# Varying an antibody against a barnase inhibitor

The target is a small bacterial protein, a barnase inhibitor. Its site spans helices, strands and loops, mixing hydrophobic side chains with acidic and other polar ones.

Target sequence: MYQTVNFYDFERAFVTANRADSFSYHGKRALFDYLEELGDSGGADIELDVVAICCDFSEYKSALEAVADYDFTPLQYCDDEETEENALKWLQDQTTALSFDGGVIIQAF

The binder is an antibody Fv, made of heavy-chain and light-chain variable domains, and starts as: VH: QVQLVQSGAEVKKPGASVKVSCKAFGYPPLFYYVHWVRQAPGQGLEWVGWIIFFFGLTNYAQKFQGRVTMTRDTSISTAYMELSRLRSDDTAVYYCARSILPNAYLRIWGQGTMVTVSS VL: DIQMTQSPSSVSASVGDRVTIACRASESISNKLNWYQQRPGKAPQLLIYAASNLESGVPSRFSGSGSGTDFTLTINSLQPEDFATYYCQQYESLPLTFGGGTKLEIK

Computed backbone of the complex, before any changes:
Amino acid sequence: MYQTVNFYDFERAFVTANRADSFSYHGKRALFDYLEELGDSGGADIELDVVAICCDFSEYKSALEAVADYDFTPLQYCDDEETEENALKWLQDQTTALSFDGGVIIQAF
Amino acid sequence: QVQLVQSGAEVKKPGASVKVSCKAFGYPPLFYYVHWVRQAPGQGLEWVGWIIFFFGLTNYAQKFQGRVTMTRDTSISTAYMELSRLRSDDTAVYYCARSILPNAYLRIWGQGTMVTVSS
Amino acid sequence: DIQMTQSPSSVSASVGDRVTIACRASESISNKLNWYQQRPGKAPQLLIYAASNLESGVPSRFSGSGSGTDFTLTINSLQPEDFATYYCQQYESLPLTFGGGTKLEIK
């Protein structure tokens, strides 16, 4: 009935498209989980389009790194951890922003 | 920047259908929501529905359920709204607008398409 | 459906004035409210998202506040370009609904 893609298939699609290094392992896991949830909430399987995913999403080491290209202003009197949390929240108010161990993926906006 | 450009004004008779297009320019992403919002002359804004562009999944306001169909063509970055069995009170400017998230932050709007329904 | 009631429906004010526009939801929408500005003949533009966050490029004279059912948009020191119609819009539940609008006119 539906065409189902598991995480192994998802990883293989990046290899097949010569995009294996576009995201880290944890980044691909976060993307896969997000896209699967989005399709399930809408009642349709996700058609895998690696080129579209690579064009729309970028991985950064931190939310603070990600916001460097955008109009974010850090609050004074915040430590590094608070600043990172504030940056992530600001991104999540603007776009799709996925936090995982070792990085953040955002959808370009 | 991303821009939304809509098809031109339409004049229709009651009982007819209209299909409005909304083409995105500026290398838009594939993962976003296209909303349709209408505004009758001198009136406020009314949400018609949305389509999730990549998936083609739709949600319509109950008022329009059964009369509205939203579709898209990913190859030309274009969304469509078709409204059938038109009535005079469907006369309005129809806007497409984009949000990235379901939170409906409508940051990018088309210029609007006037649809006039008259005898 | 969540009904959004704006008041006043119109207001007449002078450049430099402070104006406050109210928006009331028929049930709690937590902070899930946006404000839009619409100039005559133009599409609406987002001003405030999530009740109190200023959209990029919007002047700091605009501010939003409120939570639950009662929200306000405040414009400090009106400028000539601020004379427009303002709409609130909730996104707590579908269908998305807008307030009836508040027309801000030059006195």

Residues are numbered sequentially along each chain, not by an antibody convention. All structures here, and the effects of every replacement, are computed rather than measured. Each variant is built on the current lead, the best design so far, and compared with it.

## Heavy-chain Leu57Lys

Our calculations indicate that heavy-chain Leu57Lys favors complex formation with the target. In CDR-H2, the second heavy-chain binding loop, leucine rests against target Gly42, whereas lysine only grazes target Leu38. So faint a contact does not explain the gain, although a positive charge may suit this acidic target. Lys57 is carried forward.

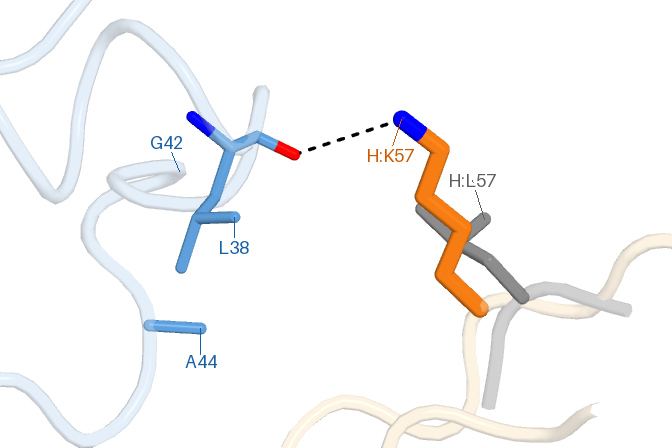
Heavy-chain Leu57Lys, with the old side chain in gray, the new one in orange, and target Leu38, Gly42 and Ala44 in blue. Only one of the repeated predictions is pictured each time, with dashes for its possible hydrogen bonds; the description keeps to bonds found in a majority of the models.

## Heavy-chain Leu101Pro

Variant Leu101Pro behaves as an improved binder in the prediction. This CDR-H3 leucine lies against target Thr95, while proline meets target Leu38 and forms a backbone hydrogen bond to Thr96. Elsewhere, heavy-chain Pro29 reaches target Gln107 and heavy-chain Asn103 hydrogen-bonds to the backbone of target Gln92, though heavy-chain Phe31 loses its backbone bond to target Asp56.

Proline restricts backbone motion, so it may hold the loop in a shape that fits the site. Pro101 joins Lys57 in the current lead.

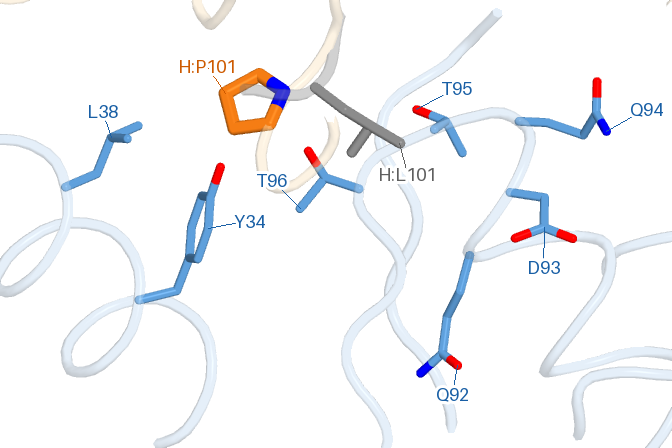
Heavy-chain Leu101Pro with target Tyr34, Leu38 and Gln92 through Thr96.

## Light-chain Tyr49Arg

Introduced into the light chain, Tyr49Arg lowers the predicted affinity. This framework tyrosine leans on target Asp93 and hydrogen-bonds to Gln94. Arginine forms a salt bridge with Asp93 and still touches Gln94, but without the hydrogen bond.

Heavy-chain contacts shift too: Phe31 and Ile100 gain some, while Pro29, Pro101 and Asn103 lose theirs with target Gln107, Leu38 and Gln92, respectively. The charge pair apparently cannot repay what is lost, and Tyr49 stays.

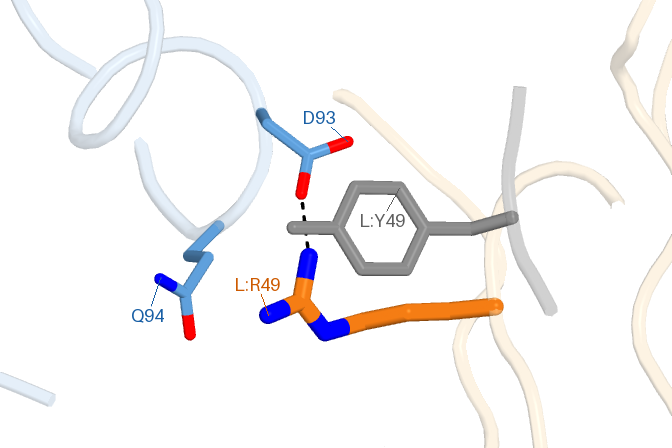
Light-chain Tyr49Arg beside target Asp93 and Gln94.

## Light-chain Tyr49Asn

With Tyr49Asn installed, the antibody is predicted to be a far inferior binder. No reliable arrangement of the complex emerges, so there are no new contacts to interpret. Asparagine may be too short to cover target Asp93 and Gln94 as tyrosine does. The replacement is dropped.

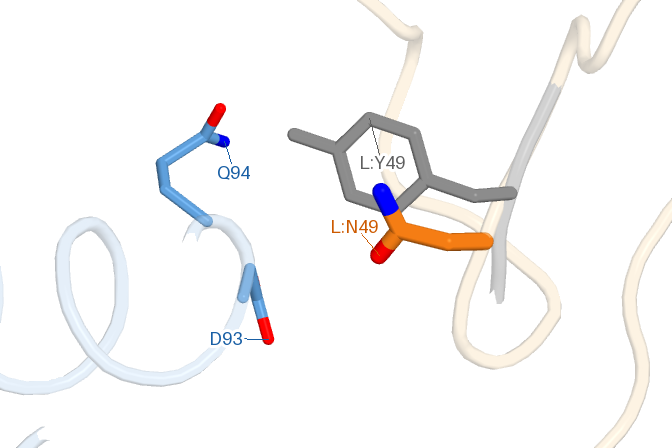
Light-chain Tyr49Asn with target Asp93 and Gln94.

## Heavy-chain Phe31Tyr

The Phe31Tyr mutant is expected to bind less avidly than the current lead. In CDR-H1, phenylalanine nestles among target Leu35, Ile53, Asp56 and Phe57, with a backbone hydrogen bond to Gln107. Tyrosine keeps most of this and also presses against Gln107, but loses Ile53. Its hydroxyl probably fits poorly in these largely hydrophobic surroundings. Phe31 is retained.

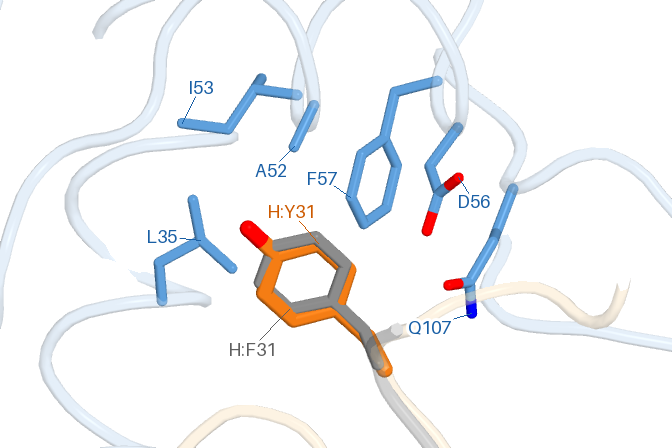
Heavy-chain Phe31Tyr among target Leu35, Ile53, Asp56, Phe57 and Gln107.

## Heavy-chain Phe31Gln

Predicted binding after Phe31Gln is much weaker. The antibody cannot be placed on the target with any certainty. A flexible, polar amide is plausibly a poor substitute for a ring lying against target Leu35, Ile53 and Phe57, and the current lead stands.

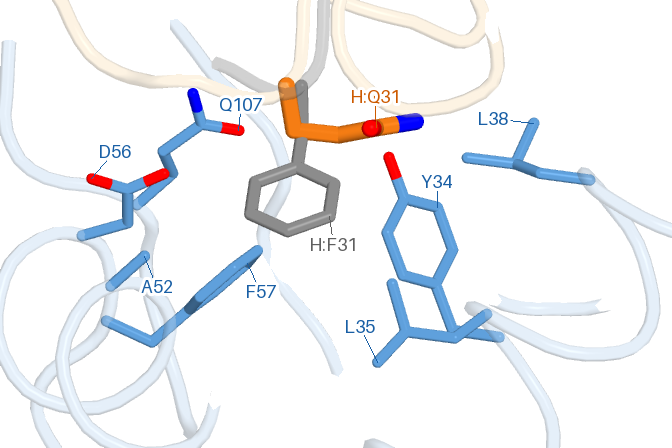
Heavy-chain Phe31Gln with target Leu35, Asp56, Phe57 and Gln107.

## Heavy-chain Phe31His

Our calculations indicate that Phe31His disfavors complex formation. Histidine keeps the contacts with target Asp56, Phe57 and Gln107 and adds a hydrogen bond to Asp56, but lets go of Leu35 and Ile53. Both alternative rings do less harm than glutamine, suggesting that ring shape matters here and that a nonpolar ring fits best. Phe31 stays.

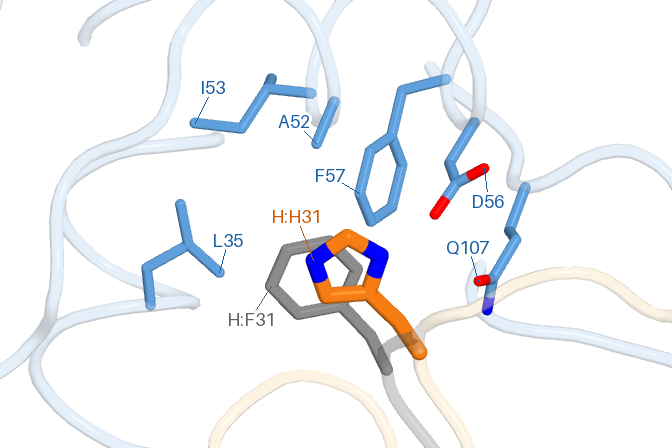
Heavy-chain Phe31His among target Leu35, Ile53, Asp56, Phe57 and Gln107.

## Heavy-chain Asn103Tyr

Variant Asn103Tyr is modelled as a severely compromised binder. The CDR-H3 asparagine hydrogen-bonds to the backbone of target Gln92, and the variant yields no dependable structure to compare. A bulky, rigid ring may be unable to preserve that bond in the space available. Asn103 remains.

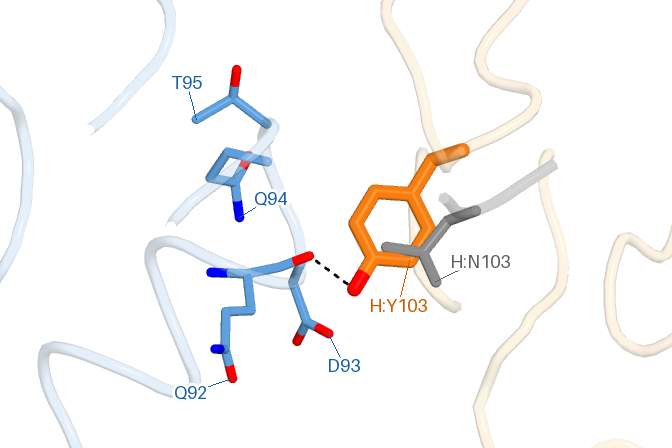
Heavy-chain Asn103Tyr beside target Gln92 through Thr95.

## Heavy-chain Ile100Tyr

Introduced into CDR-H3, Ile100Tyr leaves the computed affinity about the same. Isoleucine sits against target Thr95, and tyrosine keeps that contact while extending to Gln107 and Phe109. There seems to be room for a larger residue, but touching more of the target brings no clear benefit. The current lead keeps Ile100.

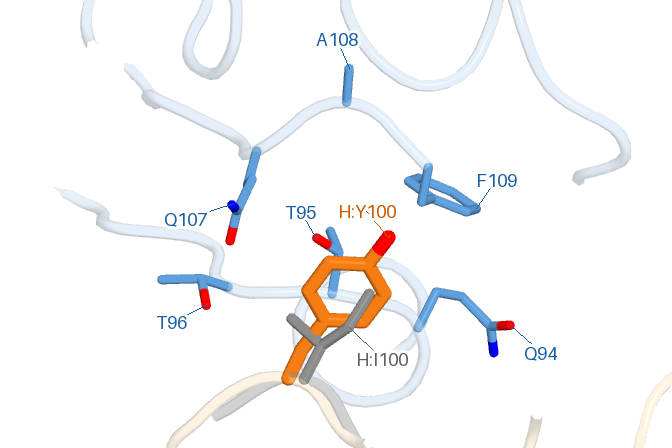
Heavy-chain Ile100Tyr with target Thr95, Gln107 and Phe109.

## Light-chain Tyr49Lys

With Tyr49Lys in place, the antibody is expected to prove a much poorer binder. Lysine touches target Asp93 and forms a salt bridge with it, but loses Gln94 altogether. As with arginine, pairing charges does not make up for removing tyrosine. A side chain with reach and a flat face may be what counts, which arginine partly offers. Tyr49 is kept.

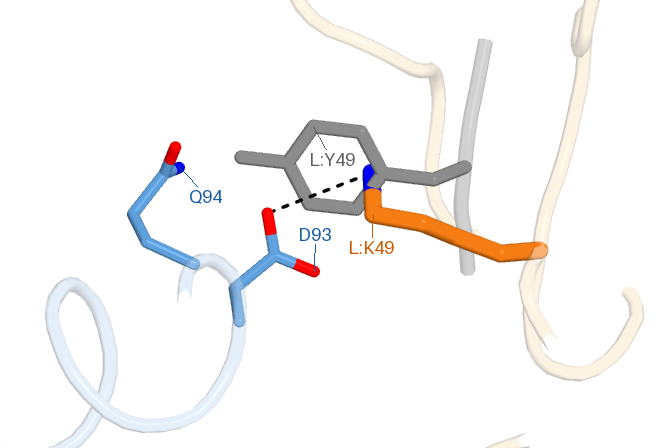
Light-chain Tyr49Lys beside target Asp93 and Gln94.

## Heavy-chain Ile100Gln

The Ile100Gln mutant should, by prediction, bind far less avidly than the current lead. Its placement is too uncertain to show what becomes of the contact with target Thr95. Since isoleucine and tyrosine both serve here, the position probably needs substantial nonpolar surface, either to meet the target or to support the loop. Ile100 stays.

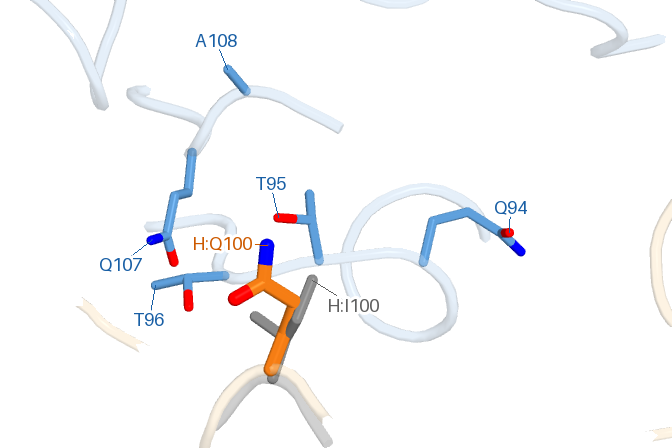
Heavy-chain Ile100Gln with target Gln94, Thr95, Thr96 and Gln107.

## Heavy-chain Pro101Phe

Computed binding after Pro101Phe is far weaker. Phenylalanine keeps target Leu38 and adds Tyr34, but the backbone hydrogen bond to Thr96 disappears. Heavy-chain Phe31 regains its backbone bond to target Asp56 and heavy-chain Lys57 meets target Gly42, without offsetting the loss.

Neither leucine nor phenylalanine makes the Thr96 bond, which suggests that proline's backbone geometry matters more than hydrophobic bulk. Pro101 remains.

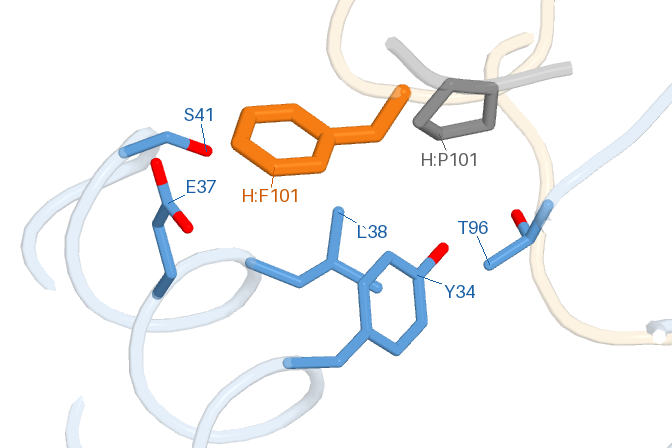
Heavy-chain Pro101Phe with target Tyr34, Leu38 and Thr96.

## Heavy-chain Asn103Arg

Our calculations indicate that Asn103Arg is roughly neutral toward complex formation. Arginine preserves the hydrogen bond to the backbone of target Gln92 and adds a salt bridge with Asp93. The shared bond may be the important feature, with the charge pair perhaps offset by the cost of ordering a long side chain. Asn103 is retained.

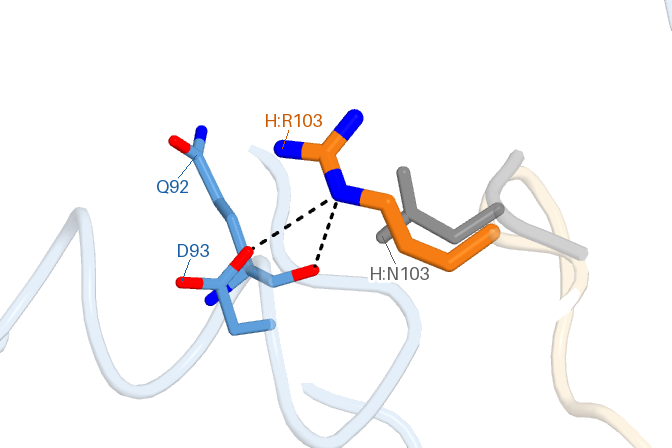
Heavy-chain Asn103Arg beside target Gln92 and Asp93.

## Heavy-chain Ile52Thr

Variant Ile52Thr behaves as a greatly compromised binder in the prediction. This CDR-H2 isoleucine rests on target Leu38, whereas the smaller, more polar threonine finds no lasting contact. Heavy-chain Pro29 and Phe55 also lose target Gln107 and Leu35, respectively, although heavy-chain Phe31 recovers its backbone bond to target Asp56. Isoleucine probably both covers Leu38 and braces its own neighbors. It stays in the current lead.

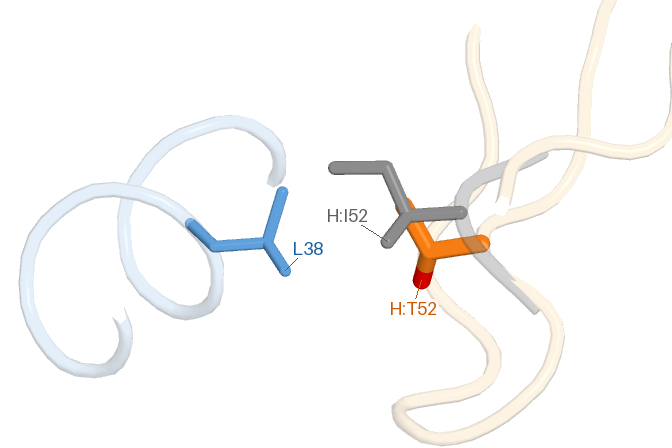
Heavy-chain Ile52Thr beside target Leu38.

## Heavy-chain Phe54Tyr

Introduced into CDR-H2, Phe54Tyr improves the predicted affinity. Phenylalanine simply lies against target Asp49, while tyrosine hydrogen-bonds to the backbone of target Glu47 and Asp49. Heavy-chain Phe55 loses touch with target Leu35, apparently an affordable cost. The added hydroxyl likely helps because this target loop offers polar backbone partners, unlike the hydrophobic patch around heavy-chain Phe31. Tyr54 is carried forward.

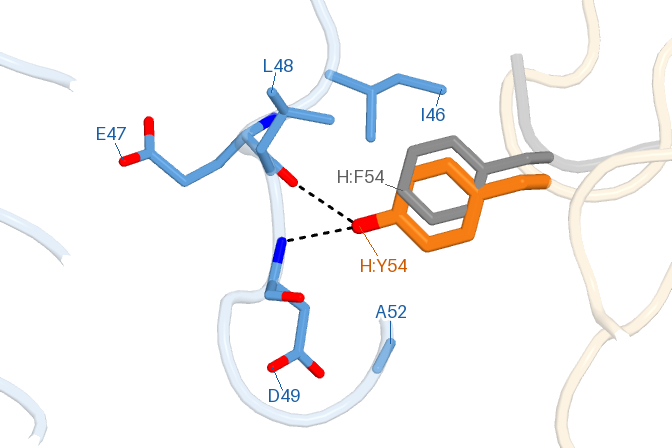
Heavy-chain Phe54Tyr with target Ile46 through Asp49 and Ala52.

## Heavy-chain Phe54Tyr + Leu57Lys + Leu101Pro

The best design overall combines heavy-chain Phe54Tyr + Leu57Lys + Leu101Pro. It is predicted to bind far better than the starting antibody, with a confidently modelled interface.

Final sequence: VH: QVQLVQSGAEVKKPGASVKVSCKAFGYPPLFYYVHWVRQAPGQGLEWVGWIIFYFGKTNYAQKFQGRVTMTRDTSISTAYMELSRLRSDDTAVYYCARSIPPNAYLRIWGQGTMVTVSS VL: DIQMTQSPSSVSASVGDRVTIACRASESISNKLNWYQQRPGKAPQLLIYAASNLESGVPSRFSGSGSGTDFTLTINSLQPEDFATYYCQQYESLPLTFGGGTKLEIK

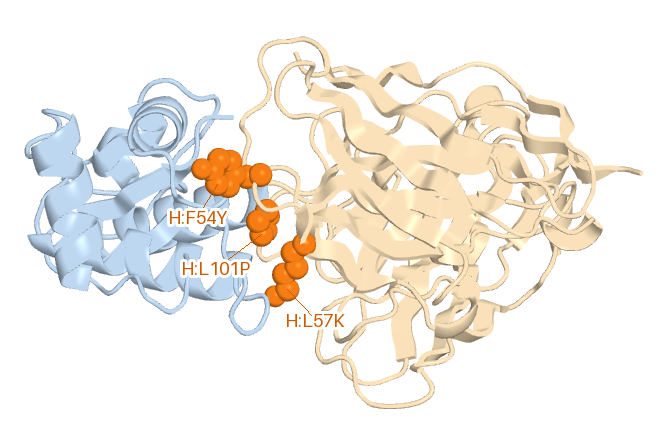
The whole final complex, with the target in pale blue, the binder in pale orange, and heavy-chain Tyr54, Lys57 and Pro101 as orange spheres.

## What this target wants from a binder

The predictions favor a hydrophobic center. Heavy-chain Phe31 supplies a nonpolar ring for target Leu35, Ile53 and Phe57, while heavy-chain Ile52, Phe55 and Pro101 gather around target Leu38. In CDR-H3, they favor proline at 101, isoleucine or tyrosine at 100, and a side chain at 103 that can bond to the backbone of target Gln92, such as asparagine or arginine.

Around that center, they favor polar groups that reach the target's backbone. Heavy-chain Tyr54 does so at target Glu47 and Asp49, and in the final complex heavy-chain Lys57 does so at target Asp40. Light-chain position 49 fares best as tyrosine, which still lies against target Asp93 in that complex, though its bond to Gln94 is no longer seen.

The predictions argue against polar replacements at heavy-chain 31 and 52, glutamine at 100, large rings at 101 and 103, and trading light-chain Tyr49 for a short amide or a positive charge. Salt bridges to target Asp93 look attractive, but none of the variants that gain one improves predicted binding.